# Side chains at the interface of a methyltransferase domain minibinder

The target is a methyltransferase small domain-containing protein from Aerococcaceae: MSNQYFENNEHLDHNVRTIQFQWLNFPLTFKTDSGVFSKNQVDYGSKVLLEAVVEDLSSLLEGPIVELGSGYGPIAISLAKSYPKIEVIGVEINQRAQLLSQDNAERNQVSNCTFIHHDATTVTLEKSAHVVVTNPPIRAGKAVIQAFVKQAHQILQPNGILYVVIQKKQGAPSMAKYMERLFDNVEKITQDKGYWILKSVK

The starting design is a helical minibinder of 81 residues: NRERRRRVRRAMIELNARIHYSVSEETRRRAFAMYRSILRLIAENRALGGKSEELAEATERGLAELAAFISWKEEEEARQQ

Folding the sequences together gives this model.
Amino acid sequence: MSNQYFENNEHLDHNVRTIQFQWLNFPLTFKTDSGVFSKNQVDYGSKVLLEAVVEDLSSLLEGPIVELGSGYGPIAISLAKSYPKIEVIGVEINQRAQLLSQDNAERNQVSNCTFIHHDATTVTLEKSAHVVVTNPPIRAGKAVIQAFVKQAHQILQPNGILYVVIQKKQGAPSMAKYMERLFDNVEKITQDKGYWILKSVK
Amino acid sequence: NRERRRRVRRAMIELNARIHYSVSEETRRRAFAMYRSILRLIAENRALGGKSEELAEATERGLAELAAFISWKEEEEARQQ
Repeated sequence: MSNQYFENNEHLDHNVRTIQFQWLNFPLTFKTDSGVFSKNQVDYGSKVLLEAVVEDLSSLLEGPIVELGSGYGPIAISLAKSYPKIEVIGVEINQRAQLLSQDNAERNQVSNCTFIHHDATTVTLEKSAHVVVTNPPIRAGKAVIQAFVKQAHQILQPNGILYVVIQKKQGAPSMAKYMERLFDNVEKITQDKGYWILKSVK
Repeated sequence: NRERRRRVRRAMIELNARIHYSVSEETRRRAFAMYRSILRLIAENRALGGKSEELAEATERGLAELAAFISWKEEEEARQQ
């Protein structure tokens, strides 16, 4: 209504939603754009990936950790929160999402996380990645999600690790075969409600 | 059971962060060796369908030992200021 213009409109932004996410003992707050992001909570596949990655990392991280397709930043920011001395980099092609993710890092008081506006399939970094994580854009199709994995292989340092989350019904077995061909190894380290977490080491 | 596995996973994740952040590099090598031993117990139980009470109890003992080791080293380092 027009009379609502004189009320406190800070809570009525038509495109912005607020998501609360409890990561371990860290209460995190993310703002999202309902026109760009389809959910009112952190994606379940992202939660499964995040938990599996942190559980699996069993040696000293030197970083950087790179997320390909970082969206509004929930995975990258959560990792940065858990590893405050490690550089975390998110790569996101959607400029609005990338700007939201940078704002979300500040909102959660995370200073070791930056977000690059760039195509994940062509991104290069000054420093090779120790770890790459991705919840790839399934709707973009098989060629695009394989290109994410190919680029992850290229930016990883020797013995660097790639983690991918993908549902069985969305082609997880095919992705595992592609990763095996590319890295000469692949492991399904866990699965949860049809979500597979695939790991390869360069 | 599922609640035990969830509790164990959360503890592993929280200990992982403490190892990386809270203790000296000298101590981290020992702590990660203990951590990897716990991961092996978890993996072995999973290979048995998650039903070994013996492995579950060993896992919880390992978690308690690792947590105590980390806490002790954090306190030791604080006293050496």

The site spans a target helix carrying Glu51, Val54 and Glu55, the following loop from Leu57 to Leu61, and patches around Leu24 and Tyr83. The binder meets it with helices 1 and 2. All structures and outcomes here are computed predictions, with no affinity measurements behind them. Each design modifies the running best, which is initially the starting design.

## 1. Tyr21Asp + Glu25Asp

What does Tyr21Asp + Glu25Asp do to the starting design?

Predicted binding is reduced. Binder Tyr21, on helix 1, originally rests against target Pro84, while Glu25, on helix 2, only grazes target Leu60. The variant cannot be placed reliably. Losing the aromatic ring seems the likelier cause, though neither mutation is tested alone.

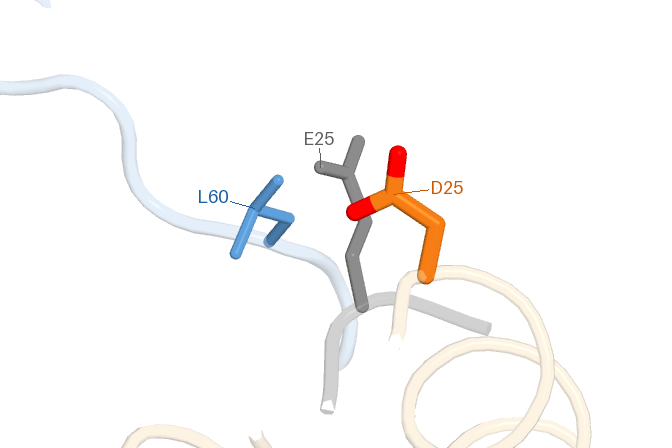
Glu25Asp near target Leu60, overlaid on the earlier pose, with the old side chain gray, the new one orange and the target blue. In every panel, a dashed line is a polar contact in that particular model; the description keeps to bonds found in a majority of the models.

## 2. Ala43Arg

How does Ala43Arg, on helix 2, fare?

Predicted binding is greatly improved. Alanine makes no lasting contact, whereas arginine forms a salt bridge with target Asp56 and lies against Ile189. Its length and positive charge appear to suit this acidic edge. Binder Leu39 and Arg46 also gain contacts with target Glu55. This design becomes the running best.

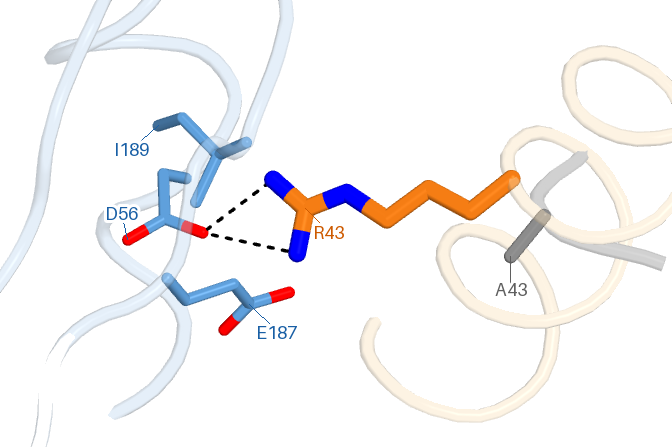
Ala43Arg with target Asp56, Glu187 and Ile189.

## 3. Asn16Ala + Arg43Lys

What follows from Asn16Ala + Arg43Lys?

Predicted binding is sharply reduced, and no dependable pose emerges. Binder Asn16, on helix 1, hydrogen-bonds to target Tyr83 and the backbone of Val54 and Leu57, which alanine's side chain cannot do. Lysine keeps the charge of binder Arg43 but may pair differently with target Asp56. Either mutation could contribute.

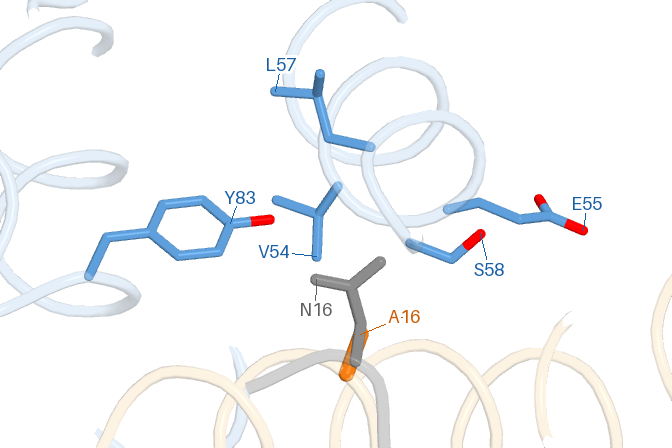
Asn16Ala with target Val54, Leu57 and Tyr83.

## 4. Asn16Lys

What happens with Asn16Lys alone?

The mutation leaves predicted binding greatly reduced, with no convincing placement on the target. Asparagine's compact amide can both donate and accept hydrogen bonds. Lysine is longer, charged and only a donor, so it probably cannot reproduce the bonds to target Val54, Leu57 and Tyr83.

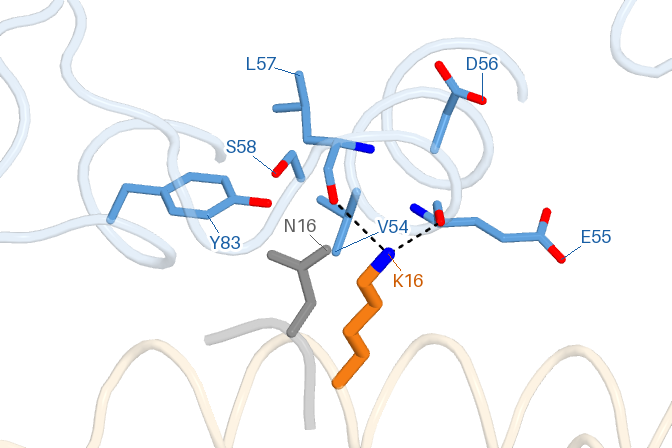
Asn16Lys beside target Val54 through Ser58 and Tyr83.

## 5. Asn16Ile

How does Asn16Ile compare with the running best?

Predicted binding is strongly reduced, and the pose is uncertain. Isoleucine is close to asparagine in size, but its side chain offers no hydrogen bonds to the target backbone or Tyr83. This suggests that the position needs correctly placed polar groups as well as a steric fit.

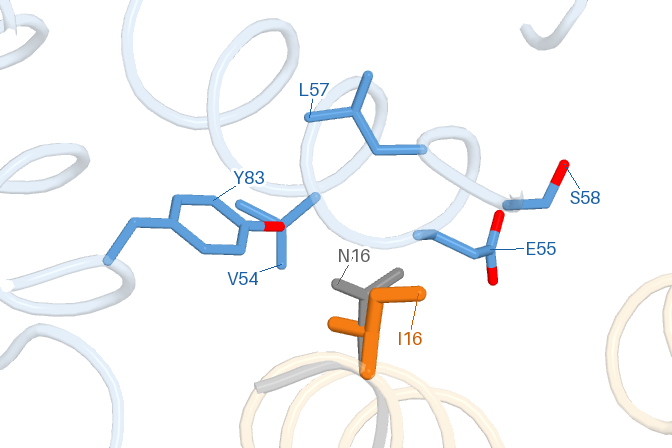
Asn16Ile overlaid on the earlier pose, with target Val54, Leu57 and Tyr83.

## 6. Phe32Met + Trp72Ala

What is the effect of Phe32Met + Trp72Ala?

With this pair, predicted binding is greatly reduced. In the running best, binder Phe32 on helix 2 lies along target Ser58, Ser59 and Leu60, while Trp72 on helix 3 makes no consistent target contact. The variant has no reliable pose. Removing a large tryptophan might disturb the binder's own fold, but this design cannot separate the two effects.

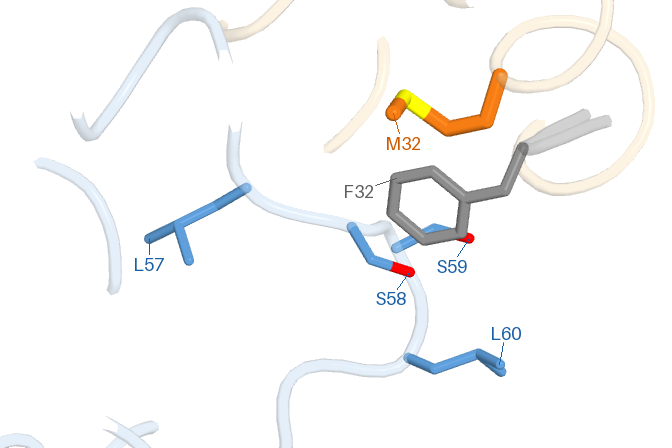
Phe32Met beside the target loop from Leu57 to Leu60.

## 7. Glu25Arg + Phe32Tyr

Where does Glu25Arg + Phe32Tyr lead?

Predicted binding is heavily reduced, and the complex cannot be modelled with confidence. One mutation reverses a charge near target Leu60, and the other adds a hydroxyl to the ring facing target Ser58 through Leu60. That hydroxyl may be hard to accommodate, although the charge reversal could also matter.

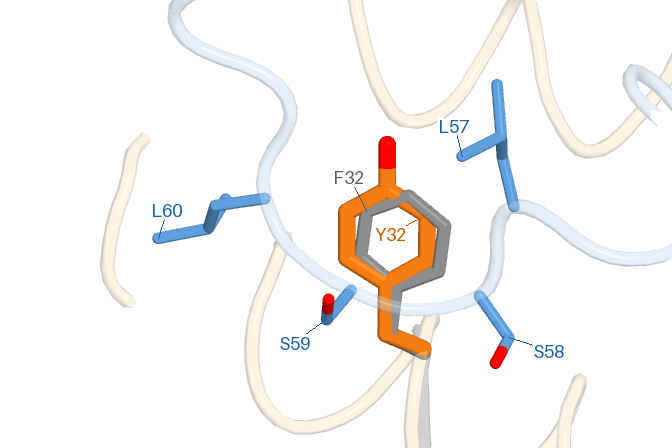
Phe32Tyr overlaid on the earlier pose, with target Leu57 through Leu60.

## 8. Arg36Gln

How does the binder respond to Arg36Gln?

Its predicted binding is greatly reduced. Binder Arg36, on helix 2, leans on target Ser58 and hydrogen-bonds to its backbone, whereas the glutamine variant finds no trustworthy pose. Glutamine can also donate hydrogen bonds, so the missing ingredient may be arginine's reach or charge.

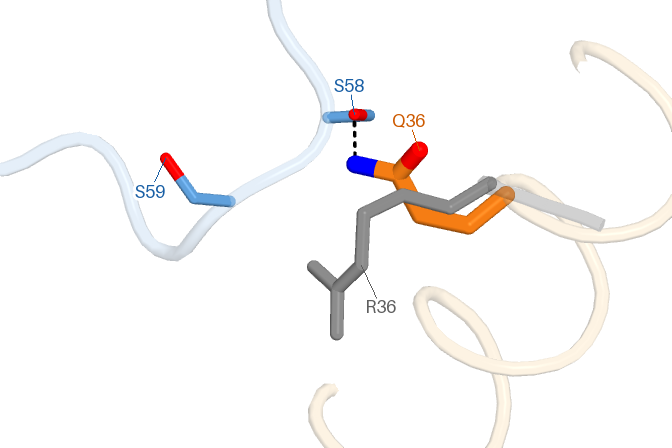
Arg36Gln with target Ser58 and Ser59.

## 9. Tyr21Met + Arg28Trp

What comes of Tyr21Met + Arg28Trp?

Predicted binding is sharply reduced, leaving the binder's placement unclear. Beforehand, binder Tyr21 contacts target Tyr83, Pro84 and Lys85, and Arg28 on helix 2 meets target Leu60. Methionine lacks tyrosine's flat face, and tryptophan may be too bulky beside the loop. Neither explanation is isolated here.

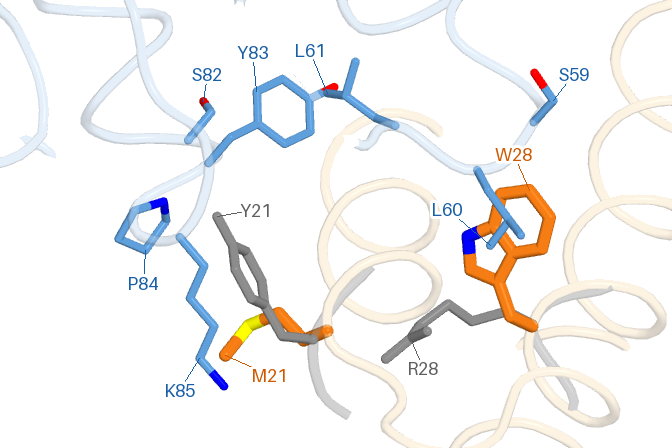
Tyr21Met + Arg28Trp overlaid on the earlier pose, with target Ser59 through Leu61 and Ser82 through Lys85.

## 10. Ala17Val

What does Ala17Val do on helix 1?

Predicted binding is greatly improved. Alanine only brushes target Ser82, but valine nestles against Leu24, Phe26 and Ser82, probably filling a mostly hydrophobic gap. Binder Tyr21 gains contact with target Phe26 and a hydrogen bond to the Lys81 backbone. Some contacts disappear, including the salt bridge from binder Arg9 to target Glu51. Val17 joins Arg43 in the running best.

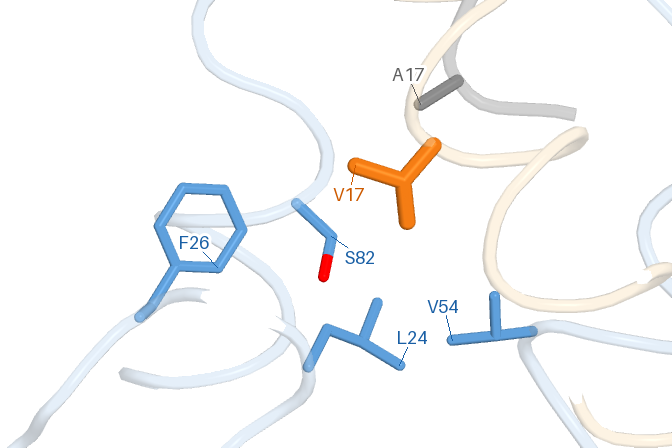
Ala17Val with target Leu24, Phe26, Val54 and Ser82.

## 11. Arg9Ile

How does Arg9Ile, earlier on helix 1, turn out?

Predicted binding is strongly reduced. Arginine's salt bridge to target Glu55 gives way to isoleucine packing against Leu24, Glu51, Val54 and Glu55. The pose shifts: binder Arg5 pairs with target Glu55, while binder Ile13 loses target Trp23, Glu51 and Glu55. Nonpolar packing seems a poor substitute for a positive charge beside these glutamates.

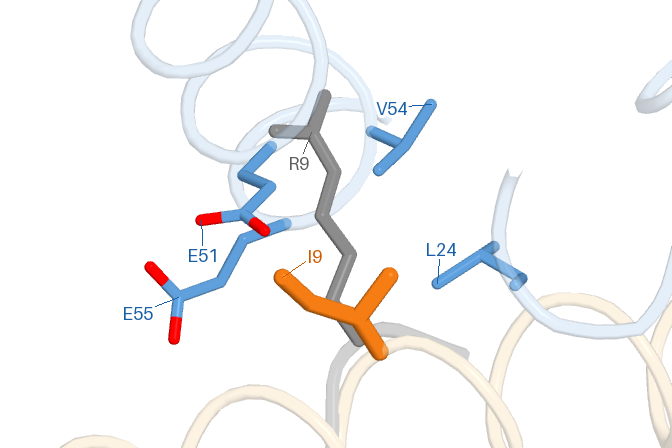
Arg9Ile with target Leu24, Glu51, Val54 and Glu55, the old binder overlaid on the new pose.

## 12. Ile13His + Arg36Ser

What results from Ile13His + Arg36Ser?

Here predicted binding is greatly reduced, with no credible pose. Binder Ile13, on helix 1, normally sits among target Trp23, Leu24, Glu51, Val54 and Glu55, where a polar ring may fit badly. Serine is probably too short to replace binder Arg36 at target Ser58. The loss could stem from either or both.

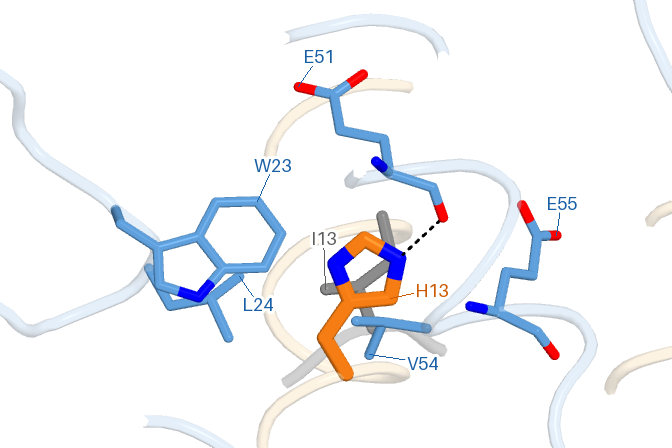
Ile13His among target Trp23, Leu24, Glu51, Val54 and Glu55.

## 13. Phe32Tyr

What does Phe32Tyr do by itself?

Predicted binding is greatly reduced. Both rings contact target Ser58 and Ser59, so the local contacts do not explain the result. Among other rearrangements, binder Val17 loses target Leu24 and Phe26, suggesting that the added hydroxyl disturbs packing across the interface.

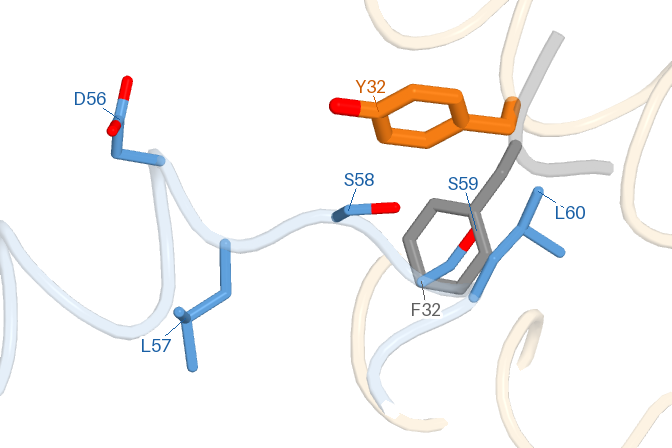
Phe32Tyr beside target Asp56 through Leu60.

## 14. Arg46Gln

How does Arg46Gln, on helix 2, compare?

Predicted binding is essentially unchanged. In the running best, binder Arg46 only skims target Ile189, and glutamine makes no persistent contact, so the charge appears dispensable. Binder Arg29 picks up a contact with target Leu60, but the mutation is not carried forward.

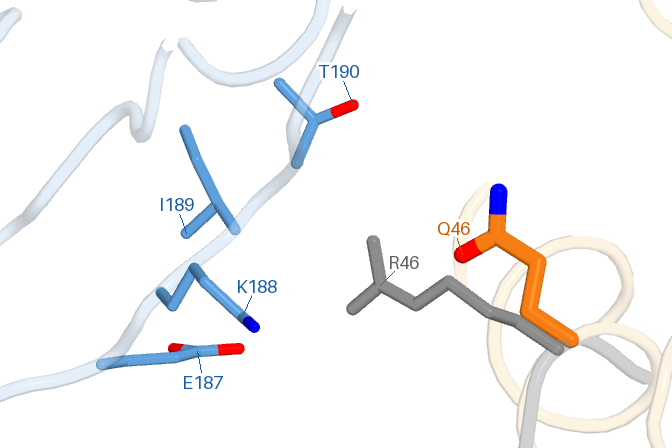
Arg46Gln near target Glu187 through Thr190.

## 15. Arg9Lys

What is the outcome of Arg9Lys?

This mutation leaves predicted binding about unchanged. Lysine forms a salt bridge with target Glu51 in place of arginine's bridge to Glu55. Set beside Arg9Ile, this suggests that positive charge matters more than which glutamate it meets. The running best keeps Arg9.

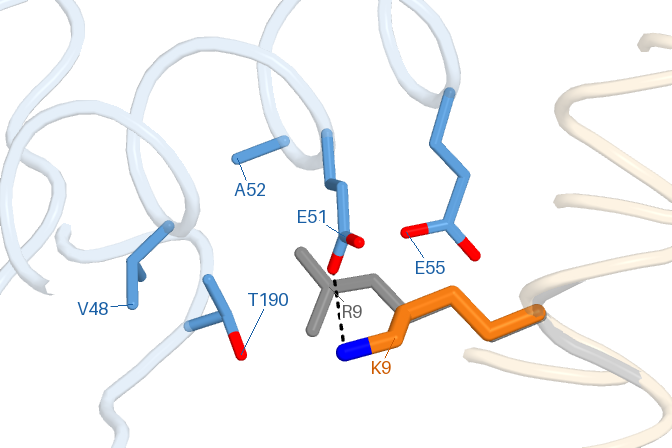
Arg9Lys with target residues including Glu51 and Glu55.

## 16. Arg46Lys

What happens with Arg46Lys?

Predicted binding is practically unchanged. Lysine, like arginine, makes only glancing contact with target Ile189, consistent with a peripheral position. Binder Arg9 regains its salt bridge to target Glu51 without evident benefit, and Arg46 stays.

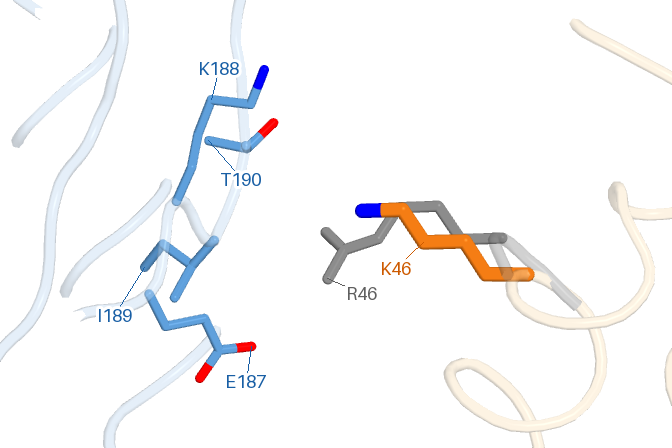
Arg46Lys near target Glu187 through Thr190.

## 17. Val23Glu + Phe32Met

How does Val23Glu + Phe32Met fare?

Predicted binding is improved, and both mutations are kept. In the binder loop after helix 1, Val23 scarcely reaches target Lys85, whereas glutamate forms a salt bridge with it. Binder Met32 contacts target Ser58 and Leu60 instead of Ser58 and Ser59, and binder Arg28 moves from target Leu60 to Lys85. Charge pairing and methionine's flexibility may both help, but neither can be credited alone. Methionine's acceptance here points toward Trp72Ala as a problem in design 6, although the backgrounds differ.

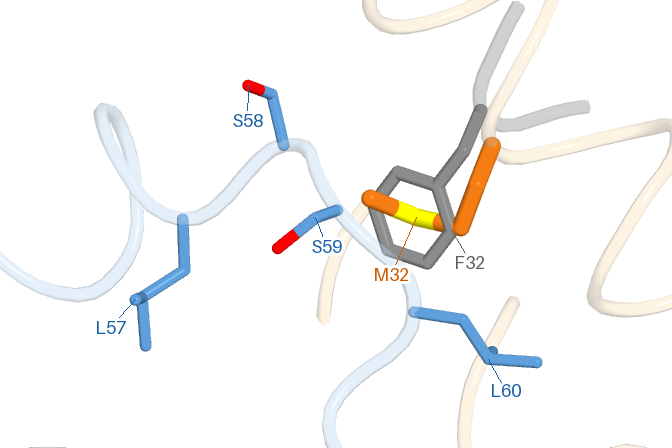
Phe32Met with target Leu57, Ser58, Ser59 and Leu60.

## The best design overall

Design 17 carries Ala17Val + Val23Glu + Phe32Met + Ala43Arg, and its predicted binding is greatly improved over the start, with a confidently modelled interface.

Its sequence is: NRERRRRVRRAMIELNVRIHYSESEETRRRAMAMYRSILRLIRENRALGGKSEELAEATERGLAELAAFISWKEEEEARQQ

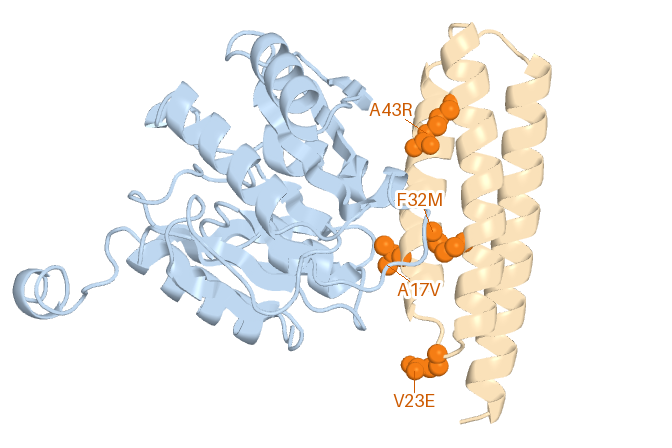
The final complex, with the target pale blue, the binder pale orange and side chains that differ from the start as orange spheres.

## What this target wants from a binder

On binder helix 1, the predictions favor a positive charge at position 9 facing target Glu51 and Glu55, asparagine at 16 for hydrogen bonds to the target backbone, and valine at 17 against target Leu24 and Phe26. Binder Ile13 and Tyr21 supply hydrophobic and aromatic packing, though they are tested only in paired mutations.

On helix 2, they favor arginine at 36 for target Ser58 and at 43 for target Asp56. Methionine at 32 is favored together with loop glutamate at 23, which pairs with target Lys85. Binder position 46 accepts arginine, lysine or glutamine.

The predictions argue against replacing binder Asn16, shortening Arg36, or placing isoleucine at 9 or tyrosine at 32. More tentatively, they caution against removing binder Trp72, even though it makes no regular contact with the target.